# Designing a minibinder against a PemK-like toxin

The target was the PemK-like, MazF-like toxin of a type II toxin-antitoxin system from Dyadobacter.

Target sequence: MTFHPGDIISFEFLIPSTGRYLTHSAVVLSCTEVYHHDSIYVCAMMSSNNTNDRFTFKLDNSMLQNANSKGTSQIRCHLITYVDATKVHPTQGNPYNRLTRQALKMLLSHINTSTFGFERTN

Starting binder: MTKEEKKELRKEFRKKERKYDKVKKKFIKEAKEKGLKDNFDFLSKEEDEELFKAHSDYIKANLKYQDAN

Folding the sequences together gives this model.
């Protein structure tokens, strides 16, 4: 199964101090050409905490293809990583979820501004 | 930056936040009236541009406020 920009995925993240993996959710940012070239997805990490800072993209149900029954989530605009496509899977037991196209545009704009500095003030 | 300047940045951030929330609520209400999903999939090009601008203004104001603290 190939994932696309805006898709919400799960993967295991290695905890260096314990050598154990934890499952994390993320949103795919990368276009399909990245997958075809290197068999990876570039993603922004999601979080369930309530931190509200420059990197907080607040996620609500109006931004999702399917309403999220688990409540409020956020996307951490600065926590960008790549993951091996073979270690990625959709949320178990639920329909595949994704951001609406408009929400993805807003997220990418927020990442650009908050993390890469393209619209910095002097 | 003075305390007064930080307060003014906070006021501007909150103003843009309220505008962004109002635009989101307007479009969700429109979706409900049309019997559509309560999300942004249905927006016309013009409506999409309105939502994107409101969000962009909110993020710019938020970043200015956060950078002052």

Every structure described here, and every gain, loss or lack of change in binding, was a computational estimate rather than a measurement.

## The end of helix 2 and the binder's loop

The first trial combined R14K in helix 1 with L63V in helix 2. Binder R14 had no lasting contact with the target, while L63 lay against target R54, T113 and S114. The pair was predicted to have essentially no effect on binding, so the starting design remained the parent, the best design so far. K14 also stayed clear of the target, and V63 kept target R54 and S114 but lost T113. A shorter hydrophobic side chain apparently sufficed there.

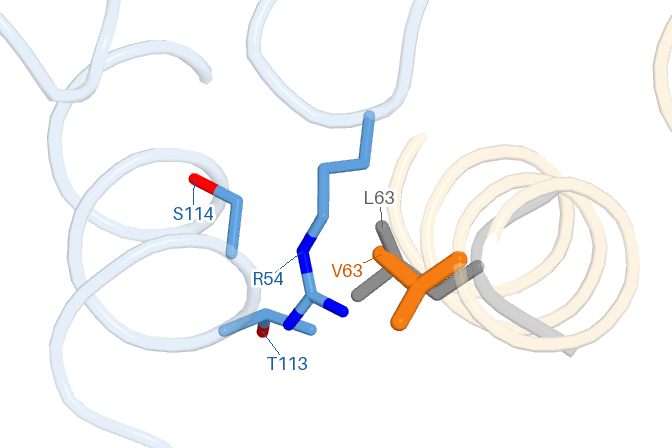
Binder L63V beside target R54, T113 and S114, with the old side chain gray, the new one orange and target residues blue. In every panel, a dashed line is a polar contact in that particular model; a bond that most other predictions lack is treated as absent in the text.

The second trial made Y20L in helix 1, F40L in the loop and Q66L in helix 2. Y20 grazed target M63 and M106, and Q66 rested on target D53 and R54. F40 shared a backbone hydrogen bond with target S62 and packed against S62, M63 and M106. With these replacements included, the binder was expected to fall far short of the parent, and they were dropped. It could not be placed reliably on the target, so no contacts were available to show which replacement did the harm.

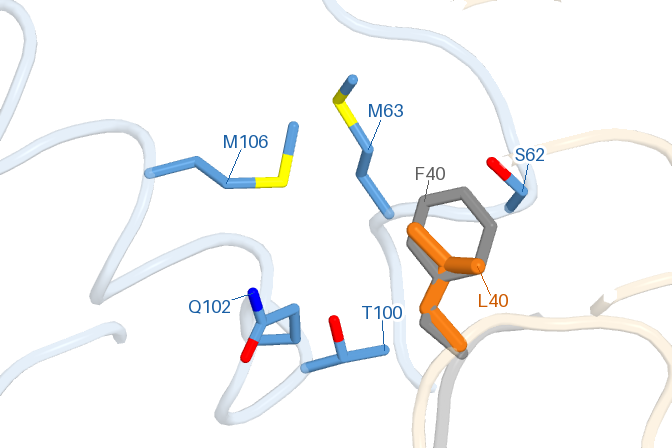
Binder F40L with target S62, M63, T100, Q102 and M106.

The third trial placed N62E, L63V and Q66E near the end of helix 2. Binder N62 brushed target D53 and R54, Q66 leaned on both, and L63 met target R54, T113 and S114. For this set, the model expected binding to rise, and it became the parent. E62 settled against target R54, E66 hydrogen-bonded to that arginine's backbone, and V63 again lost target T113. Binder H55 also reached target H110. Extra negative charge around an arginine plausibly helped, although neither glutamate was tested alone.

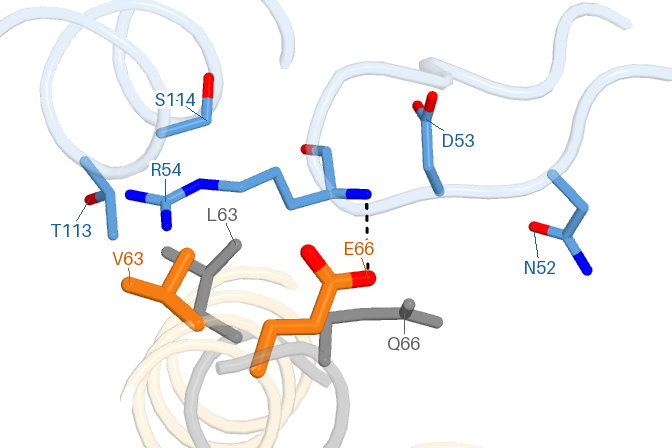
Binder L63V and Q66E with target D53, R54, T113 and S114.

## The loop and the face around target M106

The fourth trial joined Y20L to K37P in the loop and F52N in helix 2. Y20 lightly touched target M63 and M106, K37 hydrogen-bonded to the backbone of target Q65, and F52 covered target K105, M106 and S109. The combination was predicted to weaken binding greatly and was discarded. L20 and P37 made no stable contact, and N52 only skimmed target Q102 and K105. Although binder L51 gained target Q102, F40 lost target M106 and E17 lost its salt bridge to target K58. Both the missing aromatic surface and a loop constrained by proline could have contributed.

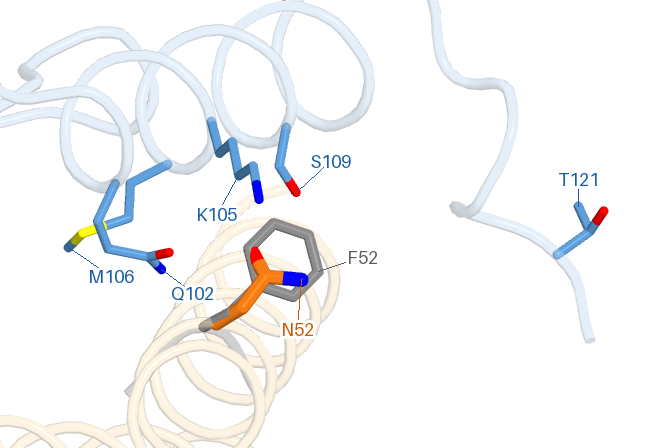
Binder F52N with target Q102, K105, M106 and S109.

The fifth trial paired N39Q in the loop with D48S in helix 2. N39 sat against target S62 and T100 and hydrogen-bonded to the backbone of target L64. D48 touched target Q102 and formed a salt bridge with target K105. As long as it carried this pair, the binder was expected to trail the parent badly, so the parent stayed. No dependable bound arrangement emerged. The longer glutamine may have misplaced its amide, and serine could not supply the charge for a salt bridge, but the effects were not separated.

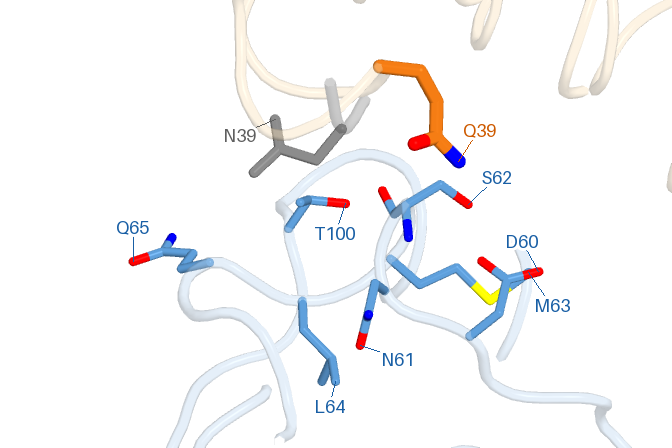
Binder N39Q, overlaid on the parent's pose, with target S62, L64, Q65 and T100.

The sixth trial brought together D38A and F40M in the loop and K60L in helix 2. D38 grazed target S62, and binder K60 grazed target T113 and E119. F40, its backbone bonded to target S62, nestled among target S62, M63, Q102 and M106. For these replacements, the model expected binding to fall steeply, and none was kept. The binder's position became uncertain. Flexible methionine may have been a poor substitute for a flat ring, though the peripheral changes could also have mattered.

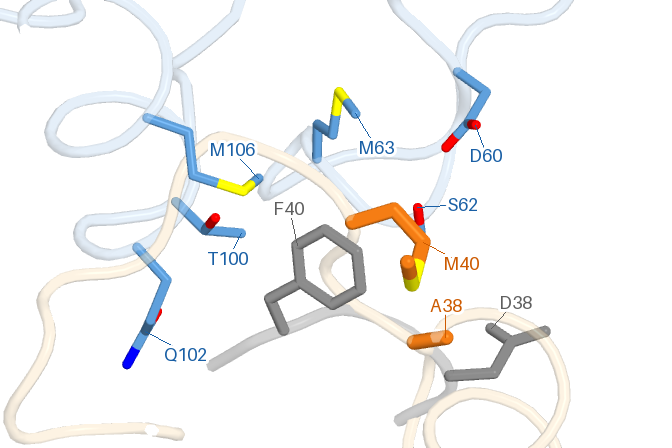
Binder F40M and D38A, overlaid on the parent's pose, with target S62, M63, Q102 and M106.

## The polar edges

The seventh trial removed negative charges with E17A and D67N. In the parent, E17 on helix 1 formed a salt bridge with target K58, and D67 at the end of helix 2 formed one with target R54. The pair weakened predicted binding sharply and was set aside. A17 no longer engaged the target, while N67 held target R54 through a hydrogen bond. New packing of binder Y20 on target M106 and binder V63 on target T113 did not compensate, suggesting that at least one of the charge pairs mattered.

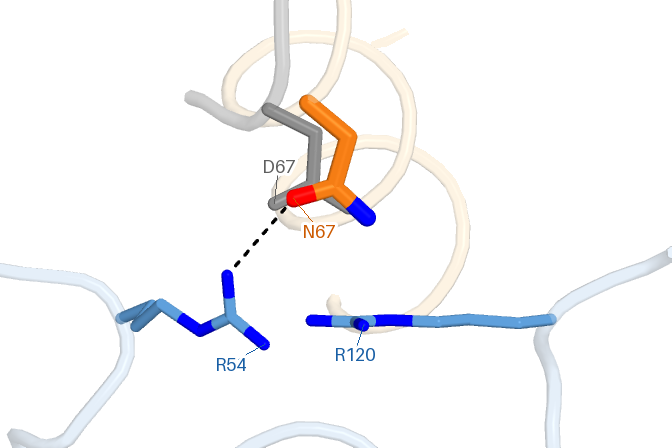
Binder D67N with target R54 and R120.

The eighth trial changed only helix 1, through E17Q and Y20L. E17 had paired with target K58, and Y20 had brushed target M63 and M106. With both replacements present, the binder was predicted to underperform the parent by a wide margin, and the parent was retained. Neither new residue held a contact, and binder F40 and F52 both slipped off target M106. Neutral glutamine could not replace the salt bridge, and the tyrosine may have supported the other aromatic rings. Each of the three variants containing Y20L had fared much worse, though always alongside other replacements.

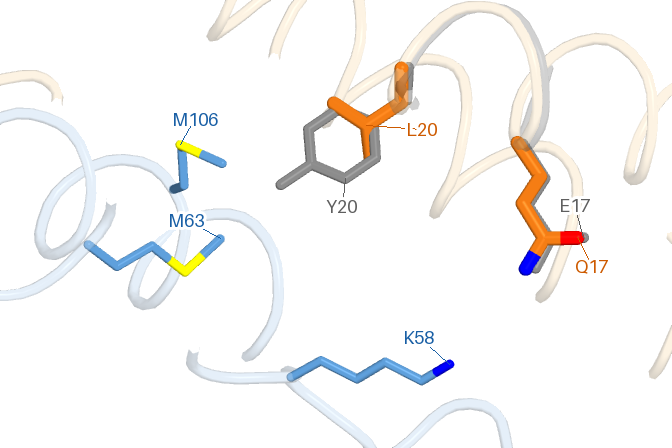
Binder E17Q and Y20L with target K58, M63 and M106.

The ninth trial introduced D41S in the loop and E66S in helix 2. D41 rested on target T100, while E66 lay against target R54 and bonded to its backbone. The model expected binding to rise for this pair, and both serines were carried forward. S41 hydrogen-bonded to target Q65, as D41 had in the starting design. S66 stayed against target R54, and binder V63 reached target T113. Small polar side chains may have allowed a closer fit, but the gain could not be assigned to either one.

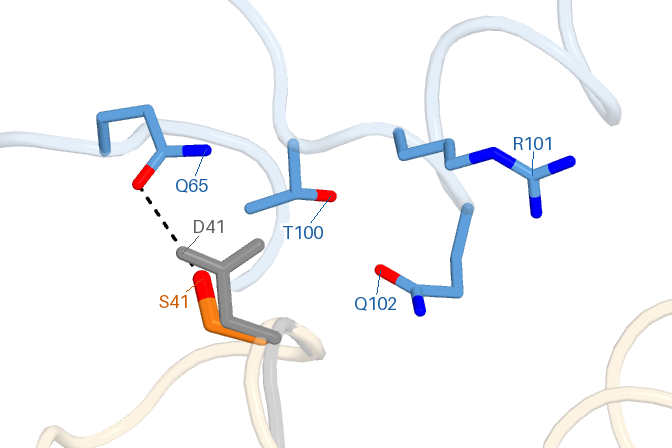
Binder D41S with target Q65, T100, R101 and Q102.

## Along helix 2 and at the periphery

The tenth trial made H55Q and V63L, both in helix 2. H55 fitted against target F57, M106 and H110, and V63 against target R54, T113 and S114. These replacements were computed to weaken binding severely and were rejected. The model found no convincing placement for the binder. Because leucine had been tolerated at position 63 in the starting design, suspicion fell mainly on H55Q, as glutamine lacks a ring to lay against those aromatic and hydrophobic neighbors.

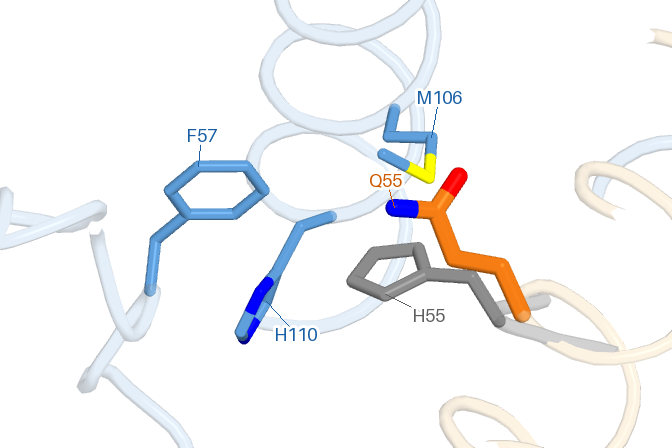
Binder H55Q, overlaid on the parent's pose, with target F57, M106 and H110.

The eleventh trial combined R18K in helix 1 with D38E in the loop. R18 had no persistent target contact, and D38 only skimmed target N61 and S62. As long as both were included, the binder was expected to outbind the parent, and this variant took its place. K18 remained out of contact, and E38 skimmed the same residues as before. Both replacements preserved charge, and the contacts did not explain the improvement.

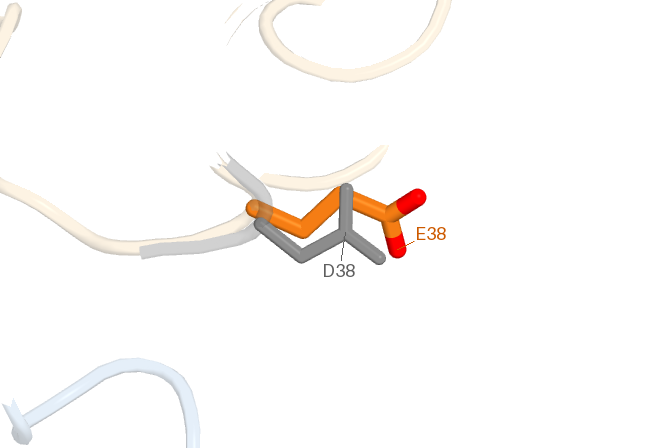
Binder D38E, with no target residue near enough to be drawn.

The twelfth trial tested I59V and D67E in helix 2. I59 lay on target H110 and T113, and D67 formed its salt bridge with target R54. For this pair, the model expected binding to hold about level, and the parent was unchanged. V59 kept the same partners, and E67 kept the salt bridge. These positions seemed to tolerate a carbon more or less when their chemical character was preserved.

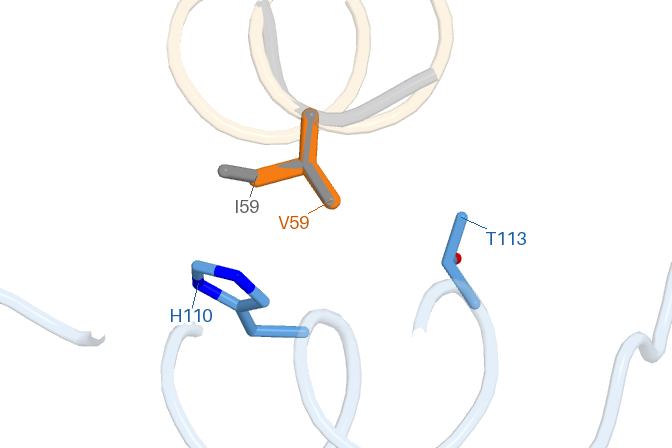
Binder I59V with target H110 and T113.

## Around target S62 and M106

The thirteenth trial made E38Q and F40L in the loop. E38 grazed target N61 and S62, while F40 bonded to the backbone of target S62 and packed among S62, M63, Q102 and M106. The replacements had little effect on predicted binding and were not adopted. Q38 brushed target S62, and L40 preserved the backbone bond but packed only against S62. The ring was therefore dispensable in this setting, which suggested that the second trial's loss owed more to its other replacements or its different parent.

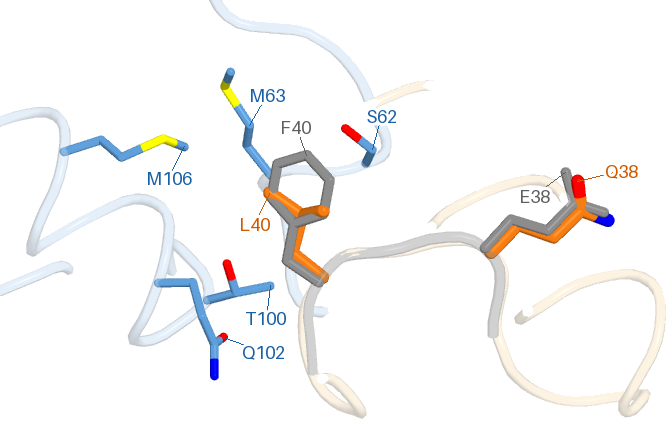
Binder F40L and E38Q with target S62, M63, Q102 and M106.

The fourteenth trial paired N39S in the loop with L51I in helix 2. N39 touched target S62 and T100 and bonded to the backbone of target L64, while L51 pressed on target M106. With this pair included, the binder was predicted to underperform the parent, which stayed in place. S39 retained only target S62, and I51 scarcely reached target M106, although binder Y20 now packed there. Serine was probably too short for the backbone bond, and isoleucine's earlier branching may have fitted less well.

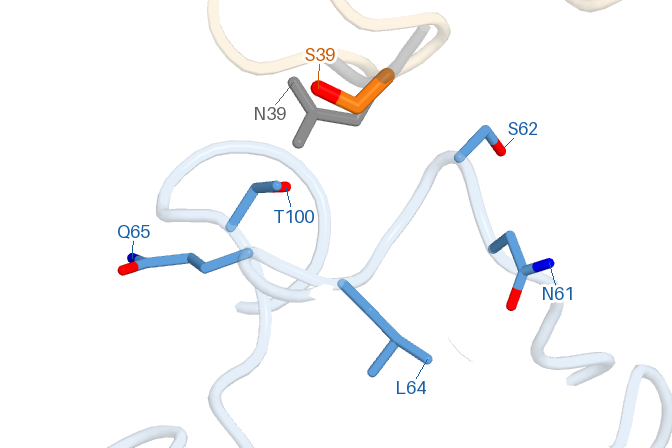
Binder N39S with target S62, L64, Q65 and T100.

The fifteenth trial combined F40Y with H55K. F40 had met target S62, M63, Q102 and M106, and H55 had met target F57, M106 and H110. Here the model expected binding to fall a long way, and the variant was dropped. No trustworthy complex was obtained. Tyrosine's hydroxyl may have been hard to accommodate, but the result also agreed with the tenth trial, where another flexible polar side chain had replaced the ring of binder H55.

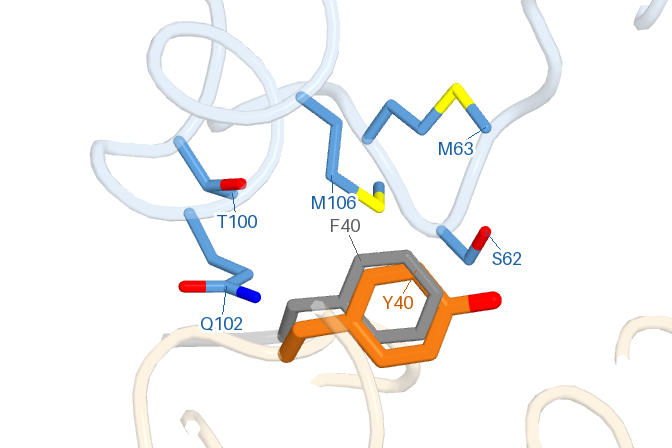
Binder F40Y, overlaid on the parent's pose, with target S62, M63, Q102 and M106.

The sixteenth trial changed adjacent loop residues through N39Y and F40S. N39 had bonded to the backbone of target L64, and F40 to that of target S62 while also reaching target M63, Q102 and M106. The pair was predicted to weaken binding greatly and was not kept. Y39 rested only on target S62, and S40 merely grazed target T100 and Q102. Both backbone bonds disappeared, as did the one from binder K37 to target Q65. Since serine has the same backbone groups as phenylalanine, the side-chain changes probably shifted the loop.

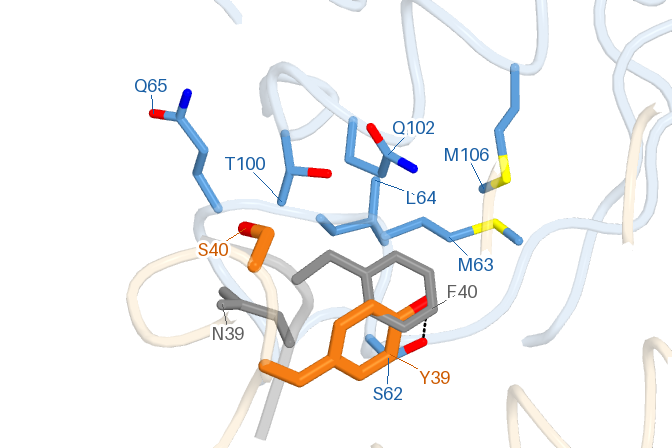
Binder F40S and N39Y with target S62, M63, L64, Q65, T100, Q102 and M106.

## The interface as a whole

The best design came from the eleventh trial and was predicted to bind far better than the start, with a confidently modelled interface. It carried R18K, D38E, D41S, N62E, L63V and Q66S.

Final binder: MTKEEKKELRKEFRKKEKKYDKVKKKFIKEAKEKGLKENFSFLSKEEDEELFKAHSDYIKAEVKYSDAN

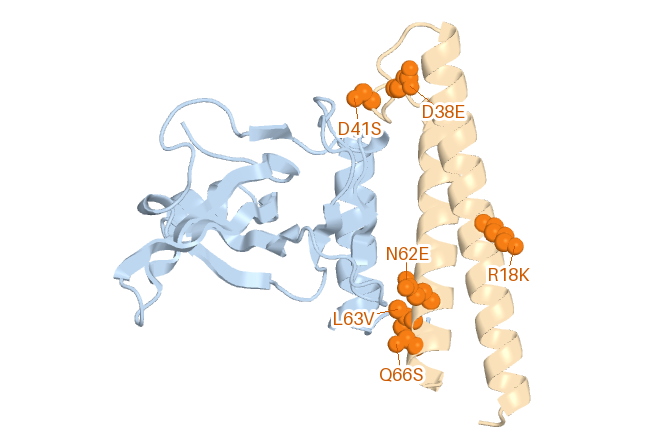
The final complex, with the target pale blue, the binder pale orange and side chains that differ from the start as orange spheres.

The predictions favored keeping binder F40, L51, F52 and H55 around target M106, with rings at 52 and 55. Position 40 appeared to suit phenylalanine or, in one setting, leucine, whereas variants with methionine, tyrosine or serine fared much worse. In the loop, binder K37, N39 and F40 held the target's backbone at Q65, L64 and S62, and every variant that replaced N39 lost ground.

Around this center, the predictions favored acidic side chains at binder 17, 48 and 67, facing target K58, K105 and R54. Binder K24 paired with target D60 but was never varied. Aliphatic residues suited binder 59 and 63, and the gains included glutamate at 62 and serine at 41 and 66.

Because every trial combined replacements, these preferences remained inferences. Taken together, the predictions favored adjusting the margins of the interface, and avoiding designs that neutralized the salt bridges, put flexible or small polar residues in place of the central rings, disturbed the loop's backbone bonds or contained Y20L.